# Recognition of serine acetyltransferase by a nanobody

A lone tryptophan, set in a strand of serine acetyltransferase from the Terrabacteria group, offers a broad aromatic face to a binder. The site also includes a tyrosine, several isoleucines, and loops bearing histidine and lysine. All structures and outcomes here come from a prediction model, and real binding may differ.

Target: MSVNSKIGKGLYIGHPFAITINPESIIGENCNIHKGVTIGQENRGKKKGTPSIGNEVWIGINSTIVGNVRIGNDVLISANSFVNFDVPDHSIVIGNPGKIIPKENATKDYINNKYNDTCK

Starting nanobody: QVQLVETGGGLVQAGGSLRLSCAASGNFRSIKLWGWFRQAPGKQRELVAAIIDDDDTFYADSVKGRFTISRDNTKGSVYLQMNSLKPEDTAVYYCAALALDPDGYEYFYWGRGTQVTVSS

Here is the predicted structure of the unmutated complex.
Amino acid sequence: MSVNSKIGKGLYIGHPFAITINPESIIGENCNIHKGVTIGQENRGKKKGTPSIGNEVWIGINSTIVGNVRIGNDVLISANSFVNFDVPDHSIVIGNPGKIIPKENATKDYINNKYNDTCK
Amino acid sequence: QVQLVETGGGLVQAGGSLRLSCAASGNFRSIKLWGWFRQAPGKQRELVAAIIDDDDTFYADSVKGRFTISRDNTKGSVYLQMNSLKPEDTAVYYCAALALDPDGYEYFYWGRGTQVTVSS
């Protein structure tokens, strides 16, 4: 994982193998990133750039998020998803290519809300 | 460690109905989301309907009002009631499940698919 990324508090990495994060990426608080995840740059077109990822984002194994896209808060990126588009707050993304399912508390049961004893 | 088996496909005339069933074996209590996908010849696989473990549902626009997803947690089963069928609904329909295992990983399981053919 690149040391130049701006990463919020409460990052959880279950198994750090095969994780690639572009150094210009922005990652919010309480995100969970799993093995085989790529957060990468797009070099051409309307989405040229790197992702900005909000708070409470759970990123499943082998998922790819690329380009100048915004991933909102409370977003579940399910295993093996491909995301090169903006994802609103409160969403589940499933599949390759990814499909957005609107869902309040999308990361319920995935992200432990008691991390770092700051949740009272 | 979830296996999915679909039943209920077949040939039906336009305007008719079919009910698809999908039974899970193994640790189906870990399933957080059930989905039905379909793939027509020469097209990408698309999400048709989903039901989440709190019973929230999602439907593709092309099937809203005609298809109903439901589940039976005691049997580990999901169903798709398909009414007012159109030739455009002709596809192989796949059951899918997203399971969150105790190791913290989400796994995506597919059934083998069942053919639905709607004659004009």

Numbering is sequential along each chain, without an antibody numbering scheme. Mutated residues belong to the nanobody, and the residues they contact belong to the target. Each mutant is compared with the parent, the best design so far.

## p.Asp53Leu+p.Glu106Lys

Asp53 in CDR2 lies near the like-charged Asp109. Glu106 in CDR3 rests against Trp58 and Ser78 and hydrogen-bonds to Tyr110 and the Ala79 backbone. The pair is predicted to destabilize the complex greatly, leaving no reliable pose. Lysine may suit this uncharged patch poorly, though either mutation could be responsible.

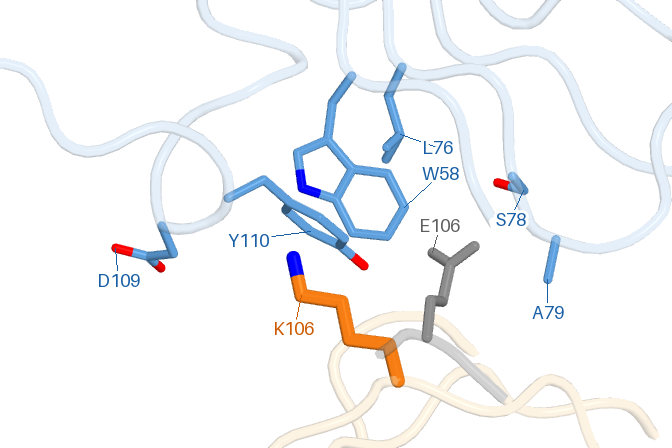
p.Glu106Lys, overlaid on the parent's pose near Trp58, Ala79 and Tyr110, with the old side chain gray, the new one orange and target residues blue. Only one of the repeated predictions is pictured each time, with dashes for its possible hydrogen bonds; some don't hold up in repeat predictions, and the text doesn't count them.

## p.Asp54Ala+p.Phe58His

In CDR2, Asp54 forms a salt bridge with Lys103, and Phe58 lies against Ile101. The model predicts a less stable complex. Ala54 has no steady partner, although the nanobody's Asp53 takes up the bridge. His58 still meets Ile101, but its smaller, polar ring may cover it less well.

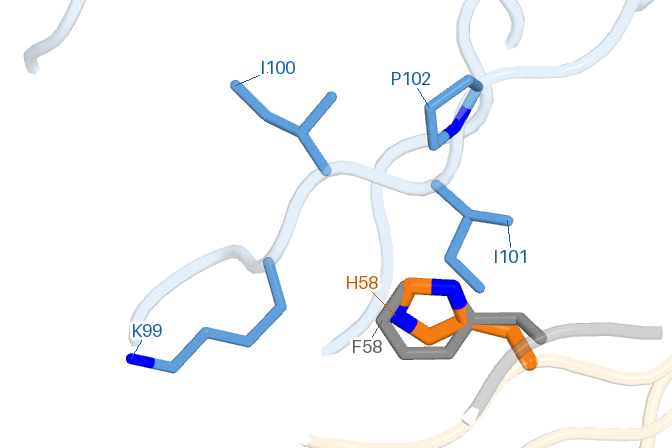
p.Phe58His beside target Lys99 and Ile101.

## p.Leu33Phe+p.Phe58Leu

Leu33 in CDR1 contacts Ile92, while Phe58 covers Ile101. Severe destabilization is predicted, and the pose becomes uncertain. Both positions stay hydrophobic, suggesting that shape matters at one or both.

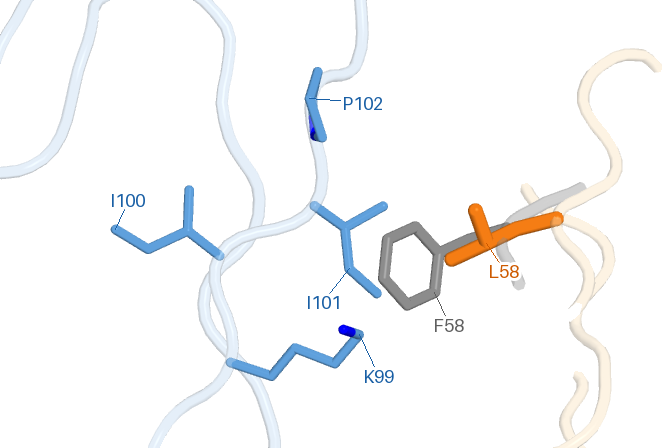
p.Phe58Leu near target Lys99 and Ile101.

## p.Phe58Val+p.Leu98Phe

Phe58 sits on Ile101, and Leu98 in CDR3 touches Ser78 and Ile94. Together these mutations are predicted to destabilize the complex sharply. No dependable pose emerges. Valine may be too short to replace the ring at 58, but the two effects cannot be separated here.

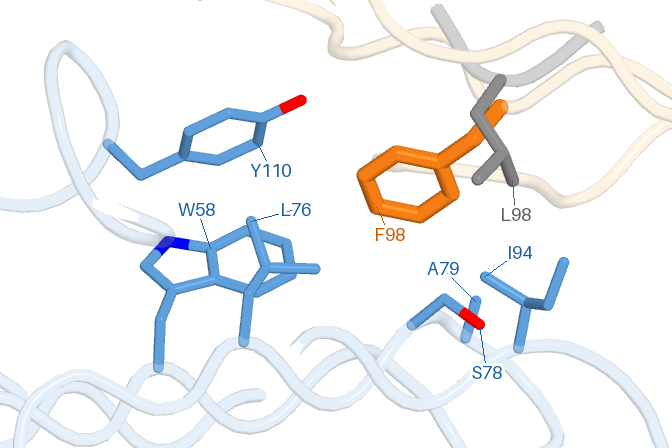
p.Leu98Phe among target Trp58, Ser78, Ile94 and Tyr110.

## p.Glu106Tyr+p.Phe108Trp

Glu106 lies against Trp58, Ser78 and Tyr110, and Phe108, also in CDR3, contacts only Ile94. This mutant is predicted to stabilize the complex and becomes the parent. Tyr106 gives up the glutamate's hydrogen bonds but meets Trp58 and Tyr110 with a ring. Trp108 keeps Ile94 and adds packing and hydrogen bonds at Ser78 and Ala79. Aromatic surface with a hydrogen-bond donor probably suits this patch, though the credit belongs to the pair.

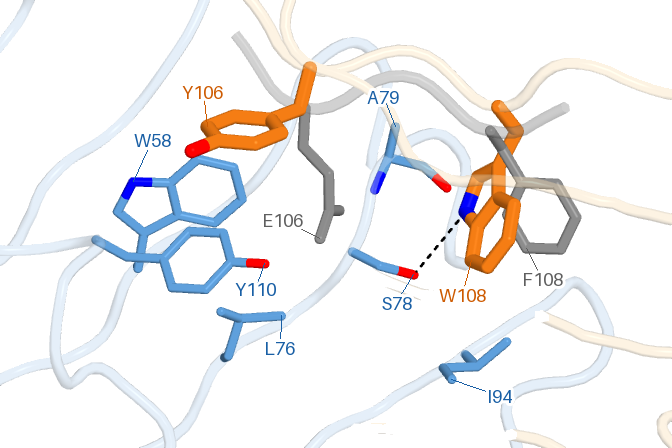
p.Glu106Tyr+p.Phe108Trp with target Trp58, Ser78, Ala79, Ile94 and Tyr110.

## p.Leu33Ile+p.Tyr105Glu

Leu33 now only grazes Tyr110. Tyr105 in CDR3 contacts His15, His34, Lys35 and Ile61 and hydrogen-bonds to the His15 backbone. The prediction is a more stable complex, so both mutations are carried forward. Ile33 reaches Ile94, while Glu105 keeps the tyrosine's neighbors and hydrogen-bonds to His34. The nanobody's Asp103 gains a backbone hydrogen bond with His15. An acid plausibly complements this cluster of histidines and lysine.

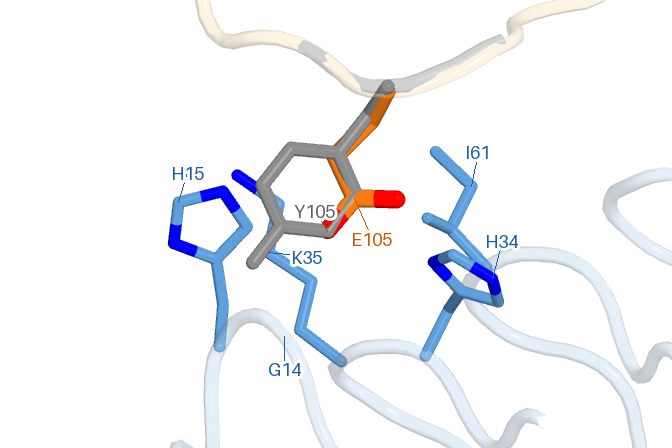
p.Tyr105Glu among target His15, His34, Lys35 and Ile61.

## p.Ile33Val+p.Asp103Glu

Ile33 rests on Ile94. Asp103 in CDR3 has a salt bridge to Lys35 and its backbone bond with His15. The combination is predicted to destabilize the complex. Glu103 retains only the salt bridge, and Val33 merely brushes Ile94 and Tyr110. Either loss could matter.

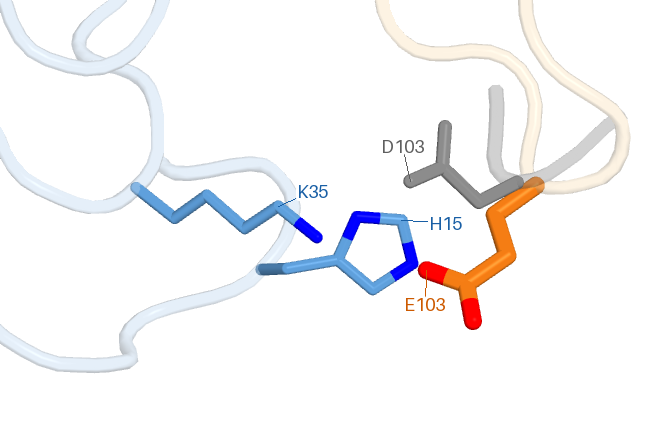
p.Asp103Glu beside target His15 and Lys35.

## p.Ile33Val

Here Ile33, the partner of Ile94, changes alone. Destabilization is again predicted. One carbon shorter, valine scarcely reaches Ile94, and the nanobody's framework Gln44 loses Pro97. Reduced hydrophobic contact probably explains this result and could account for the previous one.

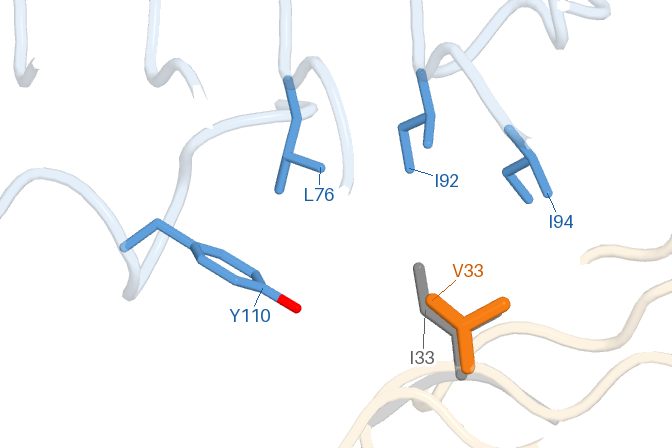
p.Ile33Val near target Ile92, Ile94 and Tyr110.

## p.Ile52Tyr+p.Asp103Gln

Ile52 in CDR2 fits against Ile92, Ile101 and Lys103, while Asp103 engages Lys35 and His15. The complex is predicted to be far less stable, with no trustworthy pose. Tyrosine may crowd the isoleucines, and neutral glutamine cannot form a salt bridge.

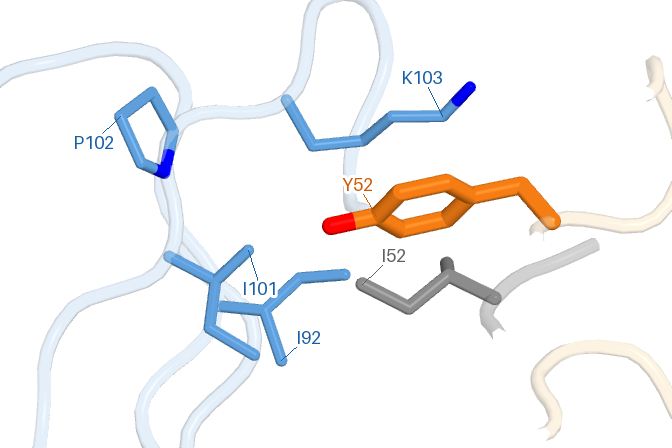
p.Ile52Tyr beside target Ile92, Ile101 and Lys103.

## p.Leu98Ile

In this parent, Leu98 makes only glancing contact with Ser78, Ala79 and Tyr110. Its isomer is predicted to destabilize the complex. Ile98 skims Ser78 and Ala79 but misses Tyr110, perhaps because branching nearer the backbone puts less bulk toward the target.

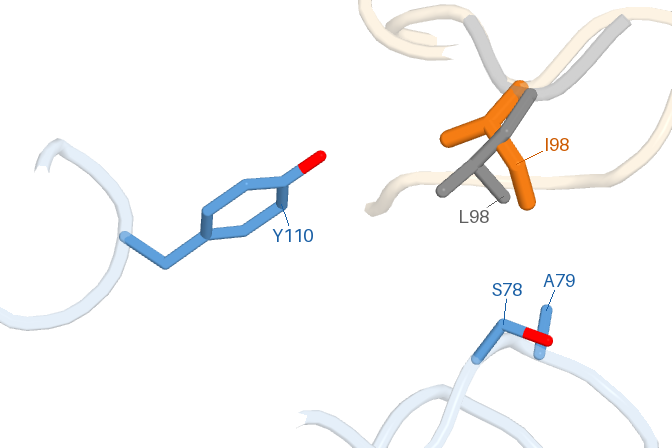
p.Leu98Ile near target Ser78, Ala79 and Tyr110.

## p.Leu98Ile+p.Glu105Arg

Leu98 loosely borders Ser78, Ala79 and Tyr110, and Glu105 nestles among His15, His34, Lys35 and Ile61. A large destabilization is predicted, and the model settles on no convincing pose. Since p.Leu98Ile alone does less harm, arginine likely adds to it by bringing positive charge toward Lys35.

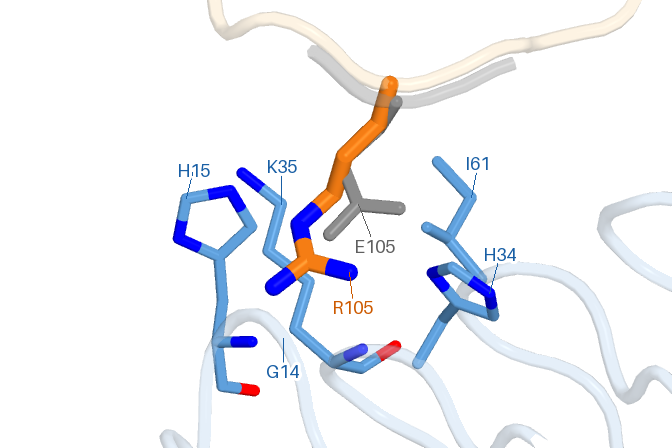
p.Glu105Arg overlaid on the parent's pose near target His15, His34 and Lys35.

## p.Leu98Thr+p.Asp103Asn

Leu98 lightly touches the patch around Ser78, and Asp103 pairs with Lys35. These mutations are predicted to destabilize the complex. Thr98 just reaches Tyr110, and Asn103 only brushes His15 and Lys35. The nanobody's Glu105 also loses His34, so removing the charge may loosen the surrounding loop, although threonine could contribute.

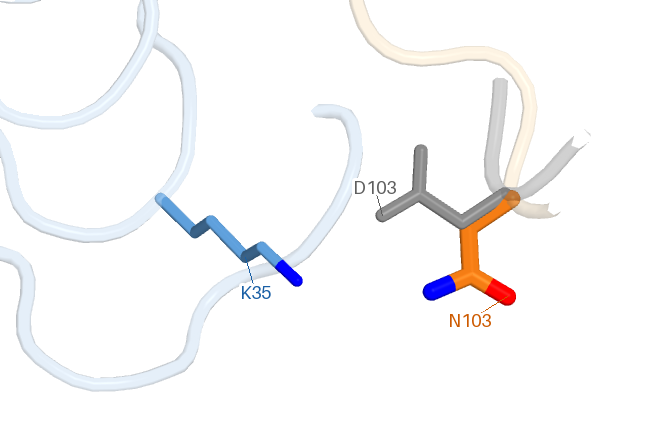
p.Asp103Asn beside target Lys35.

## p.Asp53Tyr+p.Phe58Leu

Asp53 sits at the edge of Lys103, and Phe58 spans Lys99 and Ile101. The model predicts strong destabilization. Tyr53 grazes Asn105 and Lys108, Leu58 keeps only Ile101, and the nanobody's Trp108 loses Ser78. The ring at 58 may help seat the whole binder, but no mutant tests it alone.

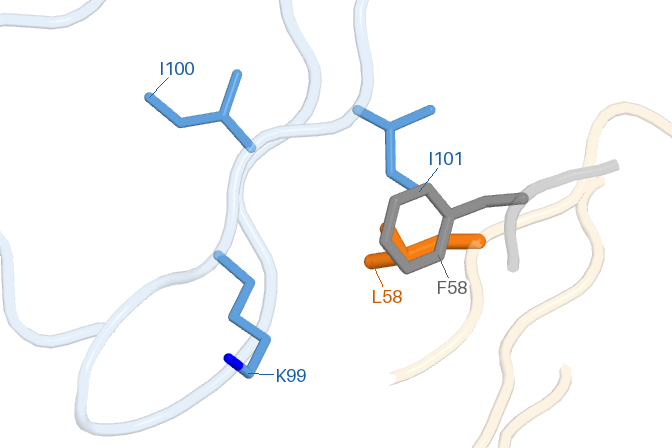
p.Phe58Leu against target Lys99 and Ile101.

## p.Lys32Arg+p.Trp108Asn

Lys32 in CDR1 leans on Tyr110, while Trp108 covers Ser78, Ala79 and Ile94. This pair is predicted to make the complex less stable. Arg32 keeps Tyr110. Asn108 hydrogen-bonds to Ser78 and the Ala79 backbone as tryptophan does, but misses Ile94, suggesting that these bonds cannot replace hydrophobic coverage.

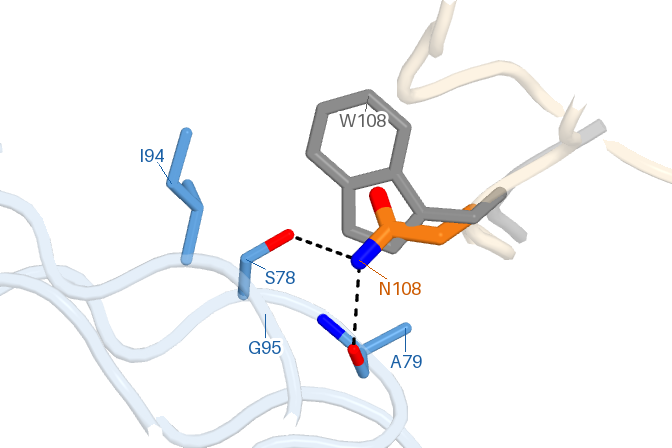
p.Trp108Asn near target Ser78, Ala79 and Ile94.

## p.Tyr107Trp

Tyr107 in CDR3 lies on Ile61 and hydrogen-bonds to Lys35. Predicted stability is essentially unchanged, and the parent stays. Trp107 keeps Ile61 and adds Asn62 but loses the bond to Lys35, an exchange that may roughly balance.

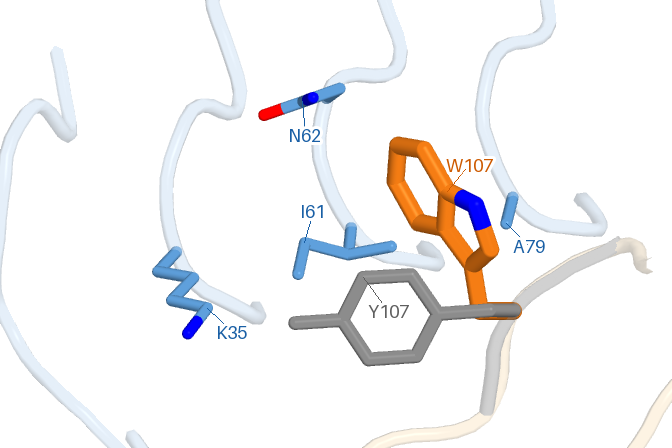
p.Tyr107Trp with target Lys35, Ile61 and Asn62.

## p.Leu98Phe

Leu98 is still only loosely in touch with Ser78, Ala79 and Tyr110. Phenylalanine is predicted to stabilize the complex and is kept. Its ring packs against all three and reaches Trp58, apparently filling spare room, although some nearby hydrogen bonds shift or disappear. The earlier loss with p.Phe58Val+p.Leu98Phe may therefore reflect the valine, or the different parent.

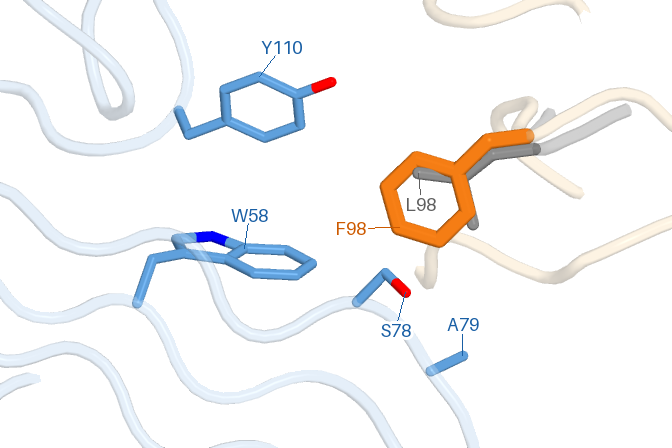
p.Leu98Phe against target Trp58, Ser78, Ala79 and Tyr110.

## The resulting nanobody

The best design carries p.Leu33Ile+p.Leu98Phe+p.Tyr105Glu+p.Glu106Tyr+p.Phe108Trp. Its interface is modelled with confidence, and its complex is predicted to be far more stable than the starting one.

Final nanobody: QVQLVETGGGLVQAGGSLRLSCAASGNFRSIKIWGWFRQAPGKQRELVAAIIDDDDTFYADSVKGRFTISRDNTKGSVYLQMNSLKPEDTAVYYCAAFALDPDGEYYWYWGRGTQVTVSS

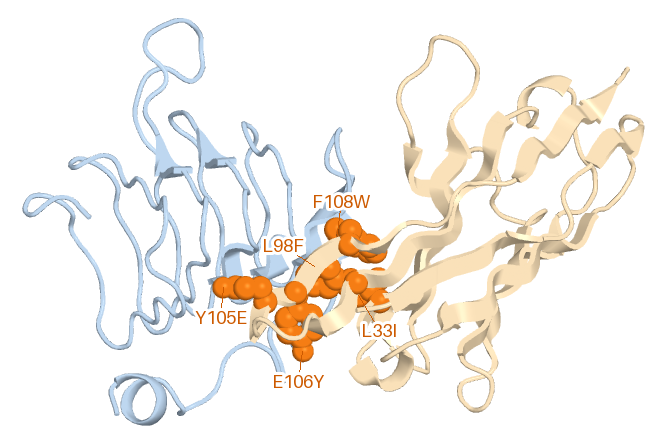
The final complex, with the target pale blue, the nanobody pale orange and side chains that differ from the start as orange spheres.

## What the target asks of a binder

The predictions favor an aromatic CDR3 over the target's Trp58, Ser78, Ala79, Ile94 and Tyr110. The nanobody's Phe98, Tyr106 and Trp108 provide that cover, with Trp108 also hydrogen-bonding to Ser78. Position 107 accepts tyrosine or tryptophan against the target's Ile61.

Along the target's hydrophobic strands, the favored binder residues are Ile33 against Ile94, Ile52 against Ile92 and Ile101, and Phe58 across Lys99 and Ile101. Acids suit the basic margins: the binder's Asp103 and Glu105 face Lys35 and the histidines, while its Asp53 and Asp56 pair with Lys103.

The predictions argue against valine at binder position 33 and isoleucine at 98. With less certainty, because these mutations come in pairs, they also disfavor smaller side chains at 58 or 108, tyrosine at 52, loss of the charge at 103, and positive charge at 105 or 106.